User: The target is a YopX protein domain-containing protein from Hymenobacter, possibly just one domain of it: MARPKPVTYGLYSWTPDFGFRYIHPANRRTFEWLEPMGKLFEKIDETEDWILLRYDEQQFKVSGELFQELHDKPPFSFGDLVEETNPEPGRPAHRGLISDVYWNEAQHRASFQLVEKKRKVKRVFEADELRLS

The starting binder is a nanobody: EVQLVESGGGVVQPGGSLRLSCAASGSTVSFNIAAWYRQAPGKQRELVALIFSADFIISADSVKGRFTISRVNAKDTVYLQMNSLRPEDTALYYCYMYFYERGIYTKYWGQGTLVTVSS

The two are predicted to dock like this:
């Protein structure tokens, strides 16, 4: 394993409406399928023409032009086991692994999705609605 | 429901200036991304400028140094200041906004405002 460089967190707010020139040809389909808008990425490498983004176990070569560096770190990471702190009465608390990390730039807040028993939970959770389990 | 209201288009001489504005109404949250696109007769619609935050802006090469996109979040409004206008800038200009909250996003297009640059 190569020695890791310092990790930079950031947003890559891209949709097909902005054009595919920002995405390396090899990654266009997979990056579009990921739906990167609002997701929190790690920038793990960069070259003259491209940066390398990581989201969970996936990596993407993209133009550095759209990368918005953030200095904040989310309170949970991919693979953390978490549970809902205050579920609605009469409904079981959700408990699962962090599968997505989102960042709302305007509110400086992270939110998350979970996989529970191998199924993705549709609900998006704020950090204060979850705890490590 | 969100509606985008564009204004500021008109007829102007070459070398002149115009300021376009686009205001979002009916939203309970501020937009995350706004853009201006333009479409001239017989041409494909093209991206003119994007704004993510006051400090993070992307502009098309054809308008760099002449057009400036800006936002006022308290008014849910985006502006396009167009300076040193040329006949080639004649087009229908469209506002575009992206609203994003808790993993859900919605995009909206305006109906367009016409800019004509002619003597």
């Amino acid at each position: 394993m190569a020695r890791p460089k310092p990790v930079t967190y950031g947003l890559y707010s891209w949709t097909p409406d902005f054009g595919f020139r920002y995405i390396h040809p090899a990654n266009r389909r997979t990056f579009e399928w990921l739906e990167p808008m609002g997701k929190l990425f790690e920038k793990i490498d960069e070259t003259e023409d491209w940066i390398l983004l990581r989201y969970d176990e996936q990596q993407f070569k993209v133009s550095g032009e759209l990368f918005q560096e953030l200095h904040d770190k989310p309170p949970f990471s991919f693979g953390d086991l978490v549970e809902e702190t205050n579920p609605e009465p009469g409904r079981p608390a959700h408990r699962g692994l962090i599968s997505d990390v989102y960042w709302n730039e305007a509110q400086h807040r992270a939110s998350f999705q979970l996989v529970e028993k191998k199924r993705k939970v549709k609900r998006v959770f704020e950090a204060d609605e979850l705890r490590l389990s | 429901e969100v509606q985008l209201v564009e204004s500021g288009g008109g007829v102007v001489q070459p070398g002149g200036s115009l300021r376009l504005s686009c205001a979002a109404s009916g939203s309970t949250v501020s937009f995350n991304i706004a853009a201006w696109y333009r479409q001239a007769p017989g041409k494909q619609r093209e991206l003119v400028a994007l704004i993510f935050s006051a400090d993070f802006i992307i502009s098309a090469d054809s308008v760099k140094g002449r057009f400036t996109i800006s936002r006022v979040n308290a008014k849910d409004t985006v502006y396009l200041q167009m300076n040193s206008l040329r006949p080639e800038d004649t087009a229908l200009y469209y506002c575009y906004m992206y609203f994003y909250e808790r993993g859900i996003y919605t995009k909206y297009w305006g109906q367009g405002t016409l800019v004509t640059v002619s003597s």

Where does it sit?

Expert: The site includes target P16, D17, F18, E65 and L66 in helices, W103 in a strand, and loop residues such as S13, T15, M37, G38, Q68 and E105. Numbering is sequential along each chain, without an antibody scheme. All structures and outcomes here are predictions, with no measured affinity behind them.

User: Binder F52 in CDR2 rests against target S13, L66 and Q68, while K107 in CDR3 forms a salt bridge with target D17. What do F52S and K107A do together?

Expert: They are expected to hurt. S52 hydrogen-bonds to target E105, A107 has no lasting contact, and binder Y37 and Y96 lose their hydrogen bonds to D17. Either the missing ring or the missing charge could be responsible.

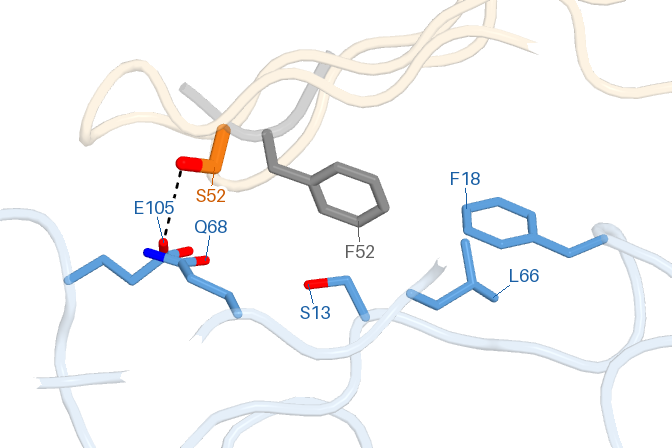
F52S near target S13, L66, Q68 and E105, with the old side chain gray, the new orange and target residues blue. Here and below, any dashes link polar atoms that lie close in one sampled model; only those that persist from model to model count as bonds in the text.

User: What about F52Y, adding a hydroxyl to that ring?

Expert: It ranks lower. Y52 hydrogen-bonds to target S13 and touches L11 and Q68, but both it and binder F56 lose target L66. The polar bond probably cannot repay that hydrophobic contact.

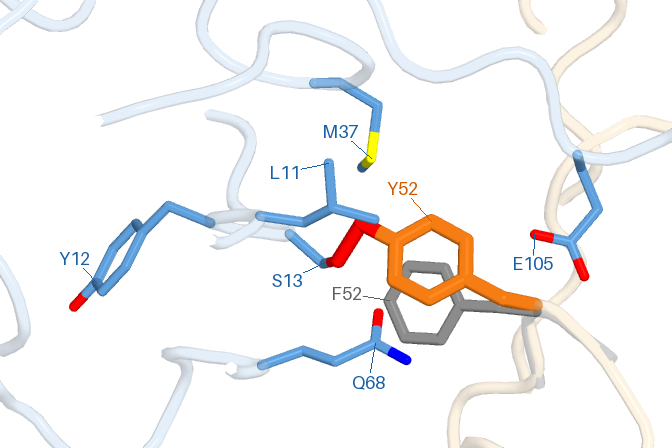
F52Y near target L11, S13 and Q68, with the old binder overlaid on the new pose.

User: And F52K with S53K, where the original serine only grazes target E105?

Expert: The ranking is essentially unchanged, so the start remains the working design. K52 hydrogen-bonds to target S13 and Q68 and forms a salt bridge with E105, while K53 just brushes Q68. These polar contacts may offset the lost ring.

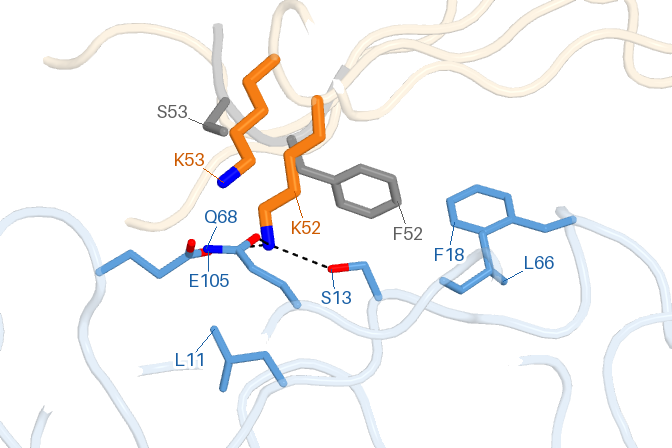
F52K and S53K near target S13, Q68 and E105.

User: In CDR3, Y98 lies against target M37. How does Y98S fare?

Expert: It is predicted to destabilize the complex greatly, and no reliable pose emerges. Serine may be too small and polar for this position.

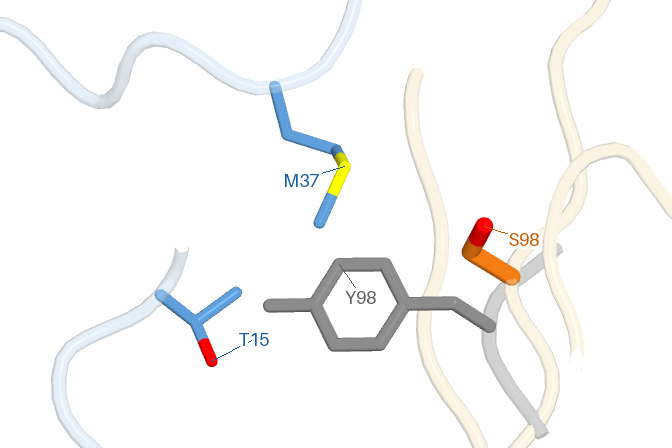
Y98S near target T15 and M37.

User: I33 in CDR1 contacts target F18 and M37. What happens with I33T?

Expert: That design ranks lower. Threonine scarcely reaches either residue, suggesting that this hydrophobic patch needs more nonpolar bulk.

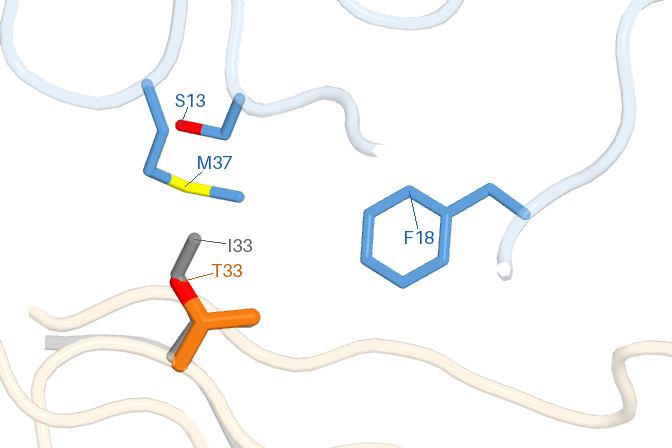
I33T near target F18 and M37.

User: Its neighbor N32 has no stable target contact. What about N32P?

Expert: Proline is expected to hurt, although it touches target E105. The contacts don't explain this; proline may constrain CDR1 awkwardly.

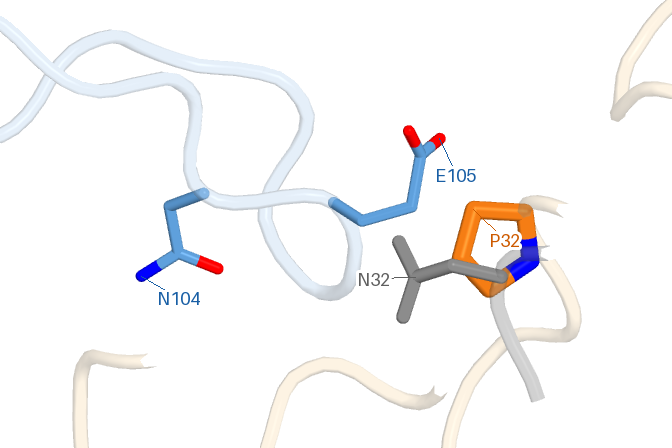
N32P near target N104 and E105.

User: F56 in CDR2 covers target L66 and Q68, and K107 pairs with D17. What of F56Y plus K107R?

Expert: The pair ranks far lower, with no dependable pose. Both mutations are chemically conservative, and their effects cannot be separated.

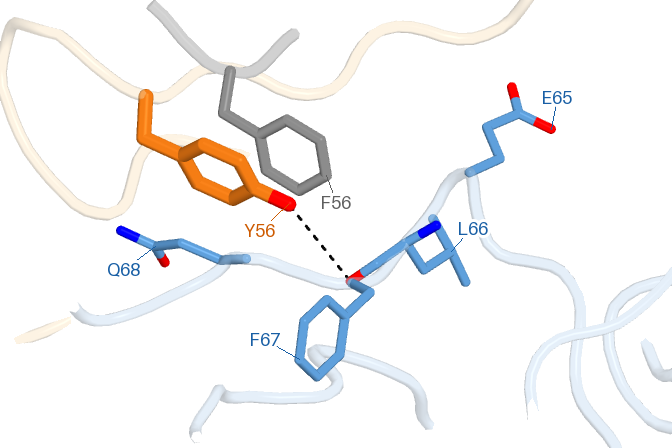
F56Y near target E65, L66, F67 and Q68.

User: Suppose I33L and F52L replace the side chains facing target F18 and M37, and S13, L66 and Q68, respectively?

Expert: Together they are predicted to destabilize the complex. L33 keeps both contacts, but L52 loses L66 and only skims S13 and Q68. That points toward position 52, without isolating it.

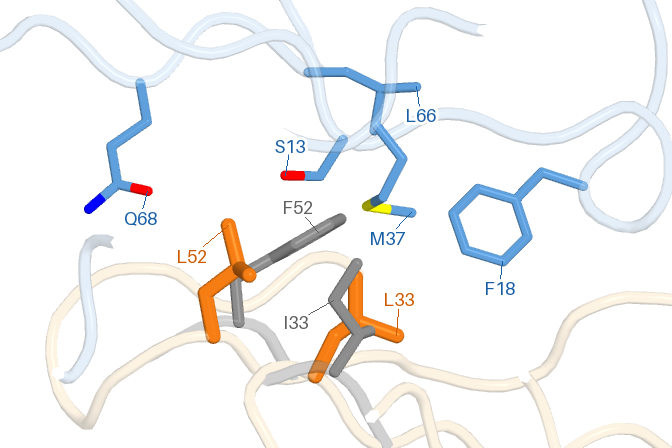
I33L and F52L near target F18, M37, L66 and Q68.

User: Y100 in CDR3 lies on target G38. How does Y100H do alongside F52W?

Expert: This is expected to hurt badly, and the pose is too uncertain to read. Tryptophan might crowd the surface around target L66, but the histidine could also be responsible.

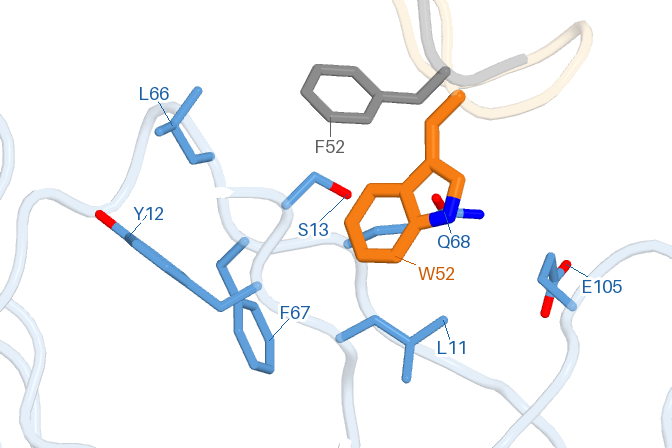
F52W near target S13, L66 and Q68.

User: What does Y98W do to the position facing target M37?

Expert: It ranks lower. W98 keeps M37 and reaches target T15, but the pose shifts and binder Y96 no longer packs against target D17. The larger ring seems to displace the binder.

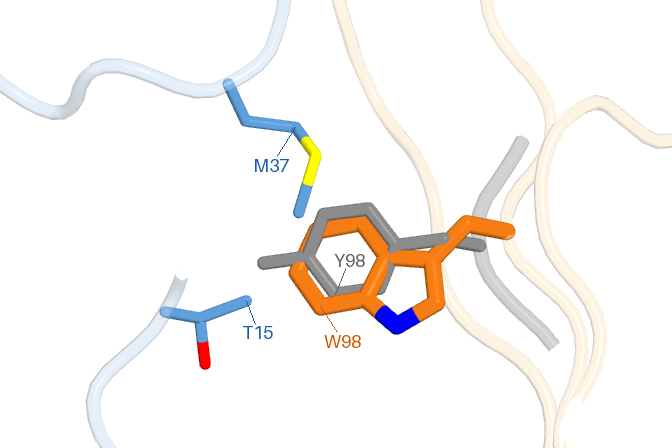
Y98W near target T15 and M37.

User: L50 in CDR2 touches target F18, and Y100 touches G38. What about L50I with Y100K?

Expert: The pair ranks higher and becomes the working design. I50 stays on F18, which binder F52 now contacts too, while K100 only grazes target W103. Tighter packing around F18 is a plausible reason, though this comparison cannot credit either mutation alone.

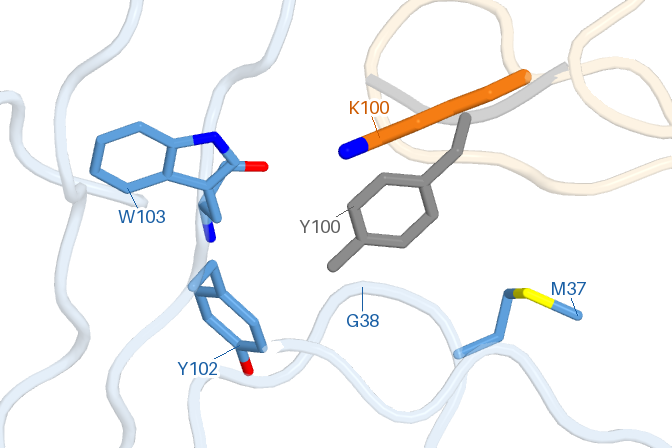
Y100K near target G38, Y102 and W103.

User: F52 now meets target S13, F18 and L66, while F56 meets L66 and Q68. What if we take F52L and F56L?

Expert: A large destabilization is predicted. Both leucines contact only Q68, leaving F18 and L66. They probably lack the rings' breadth to cover that hydrophobic surface.

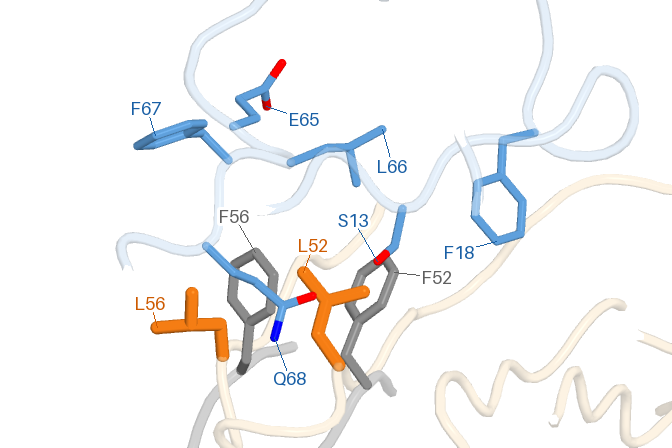
F52L and F56L near target F18, L66 and Q68.

User: And F56K alone, at that position over target L66 and Q68?

Expert: Lysine is expected to hurt. It hydrogen-bonds to the backbone of target E65 and F67, but gives up the ring's packing, and binder F52 leaves target F18. The new bonds apparently fall short of compensating.

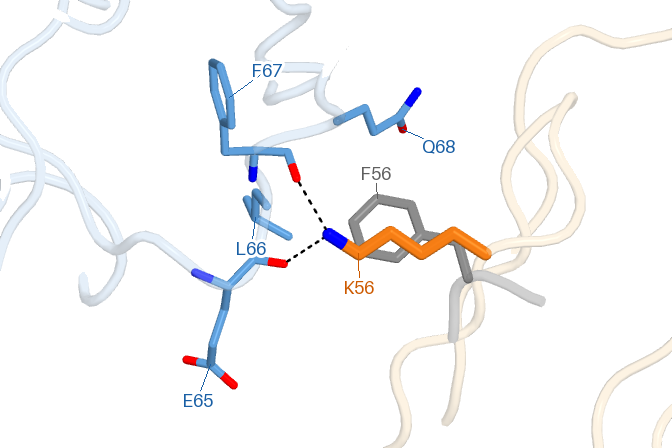
F56K near target E65, L66 and F67.

User: I50 sits on target F18. What does I50L do, with K100 kept?

Expert: It ranks far lower and yields no trustworthy pose. So isoleucine matters in this background, perhaps because branching nearer the backbone suits the packing around F18. Y100K shows no sign of helping by itself.

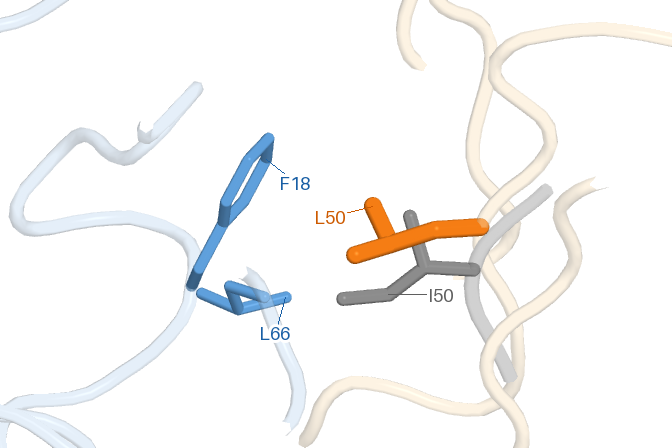
I50L near target F18 and L66.

User: Y98 still rests on target M37. How about Y98V?

Expert: Valine is predicted to stabilize the complex, and this becomes the working design. V98 hardly touches M37, while binder K107 trades its packing against target D17 for a hydrogen bond to T15. Given the serine and tryptophan results, a compact nonpolar residue may let CDR3 settle, though those were tried in the earlier background.

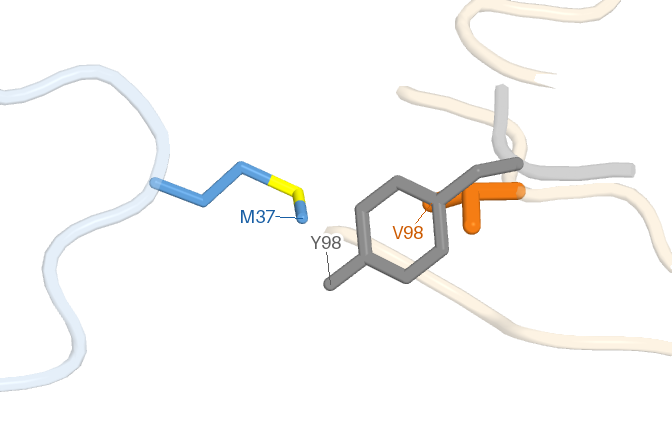
Y98V near target M37.

User: I33 now touches only target M37. Y96 in CDR3 hydrogen-bonds to target D17 and lies against D17 and F18. What about I33Y with Y96N?

Expert: That combination ranks lower. Y33 reaches both F18 and M37, but N96 makes no persistent contact. Losing Y96's bond and packing is the likelier cause, though neither mutation is tested alone.

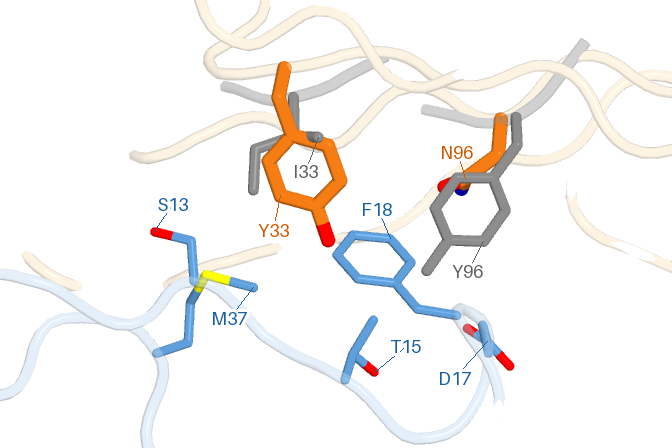
I33Y and Y96N near target D17, F18 and M37.

User: Y105 in CDR3 spans target M37 and G38. What does Y105Q do?

Expert: It is expected to hurt substantially. Q105 keeps M37 but loses G38, and binder K107 loses its hydrogen bond to target T15. A flat ring probably fits better over glycine's exposed backbone.

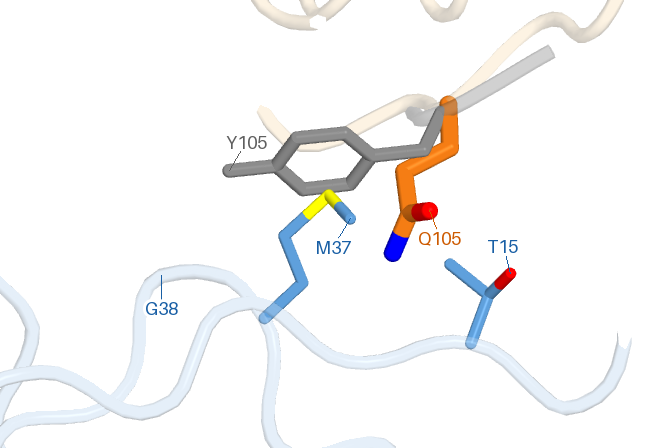
Y105Q near target T15, M37 and G38.

User: Which design is best overall?

Expert: The one carrying L50I, Y98V and Y100K. It ranks far higher than the start, with moderate confidence in its predicted interface: EVQLVESGGGVVQPGGSLRLSCAASGSTVSFNIAAWYRQAPGKQRELVAIIFSADFIISADSVKGRFTISRVNAKDTVYLQMNSLRPEDTALYYCYMVFKERGIYTKYWGQGTLVTVSS

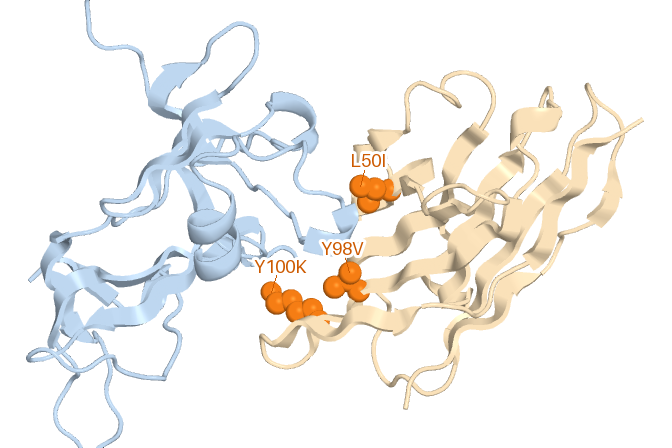
The final complex, with the target pale blue, the binder pale orange and changed side chains as orange spheres.

User: So what does this target want from a binder?

Expert: The predictions favor hydrophobic cover for target F18, M37 and L66. Binder I50 and F52 meet F18, while F52, F56 and I58 cover L66. I33 and the ring of Y105 lie against M37, and position 98 does best with compact, nonpolar valine.

Target D17 supplies the polar anchor. Binder Y96 hydrogen-bonds to it, framework Y37 bonds to its backbone, framework W109 rests against it, and K107 forms a salt bridge while also bonding to target T15.

The predictions disfavor leucine at 50, proline at 32, threonine at 33, serine or tryptophan at 98, and glutamine at 105. They also favor keeping both CDR2 phenylalanines, since trading their packing for polar contacts at best breaks even.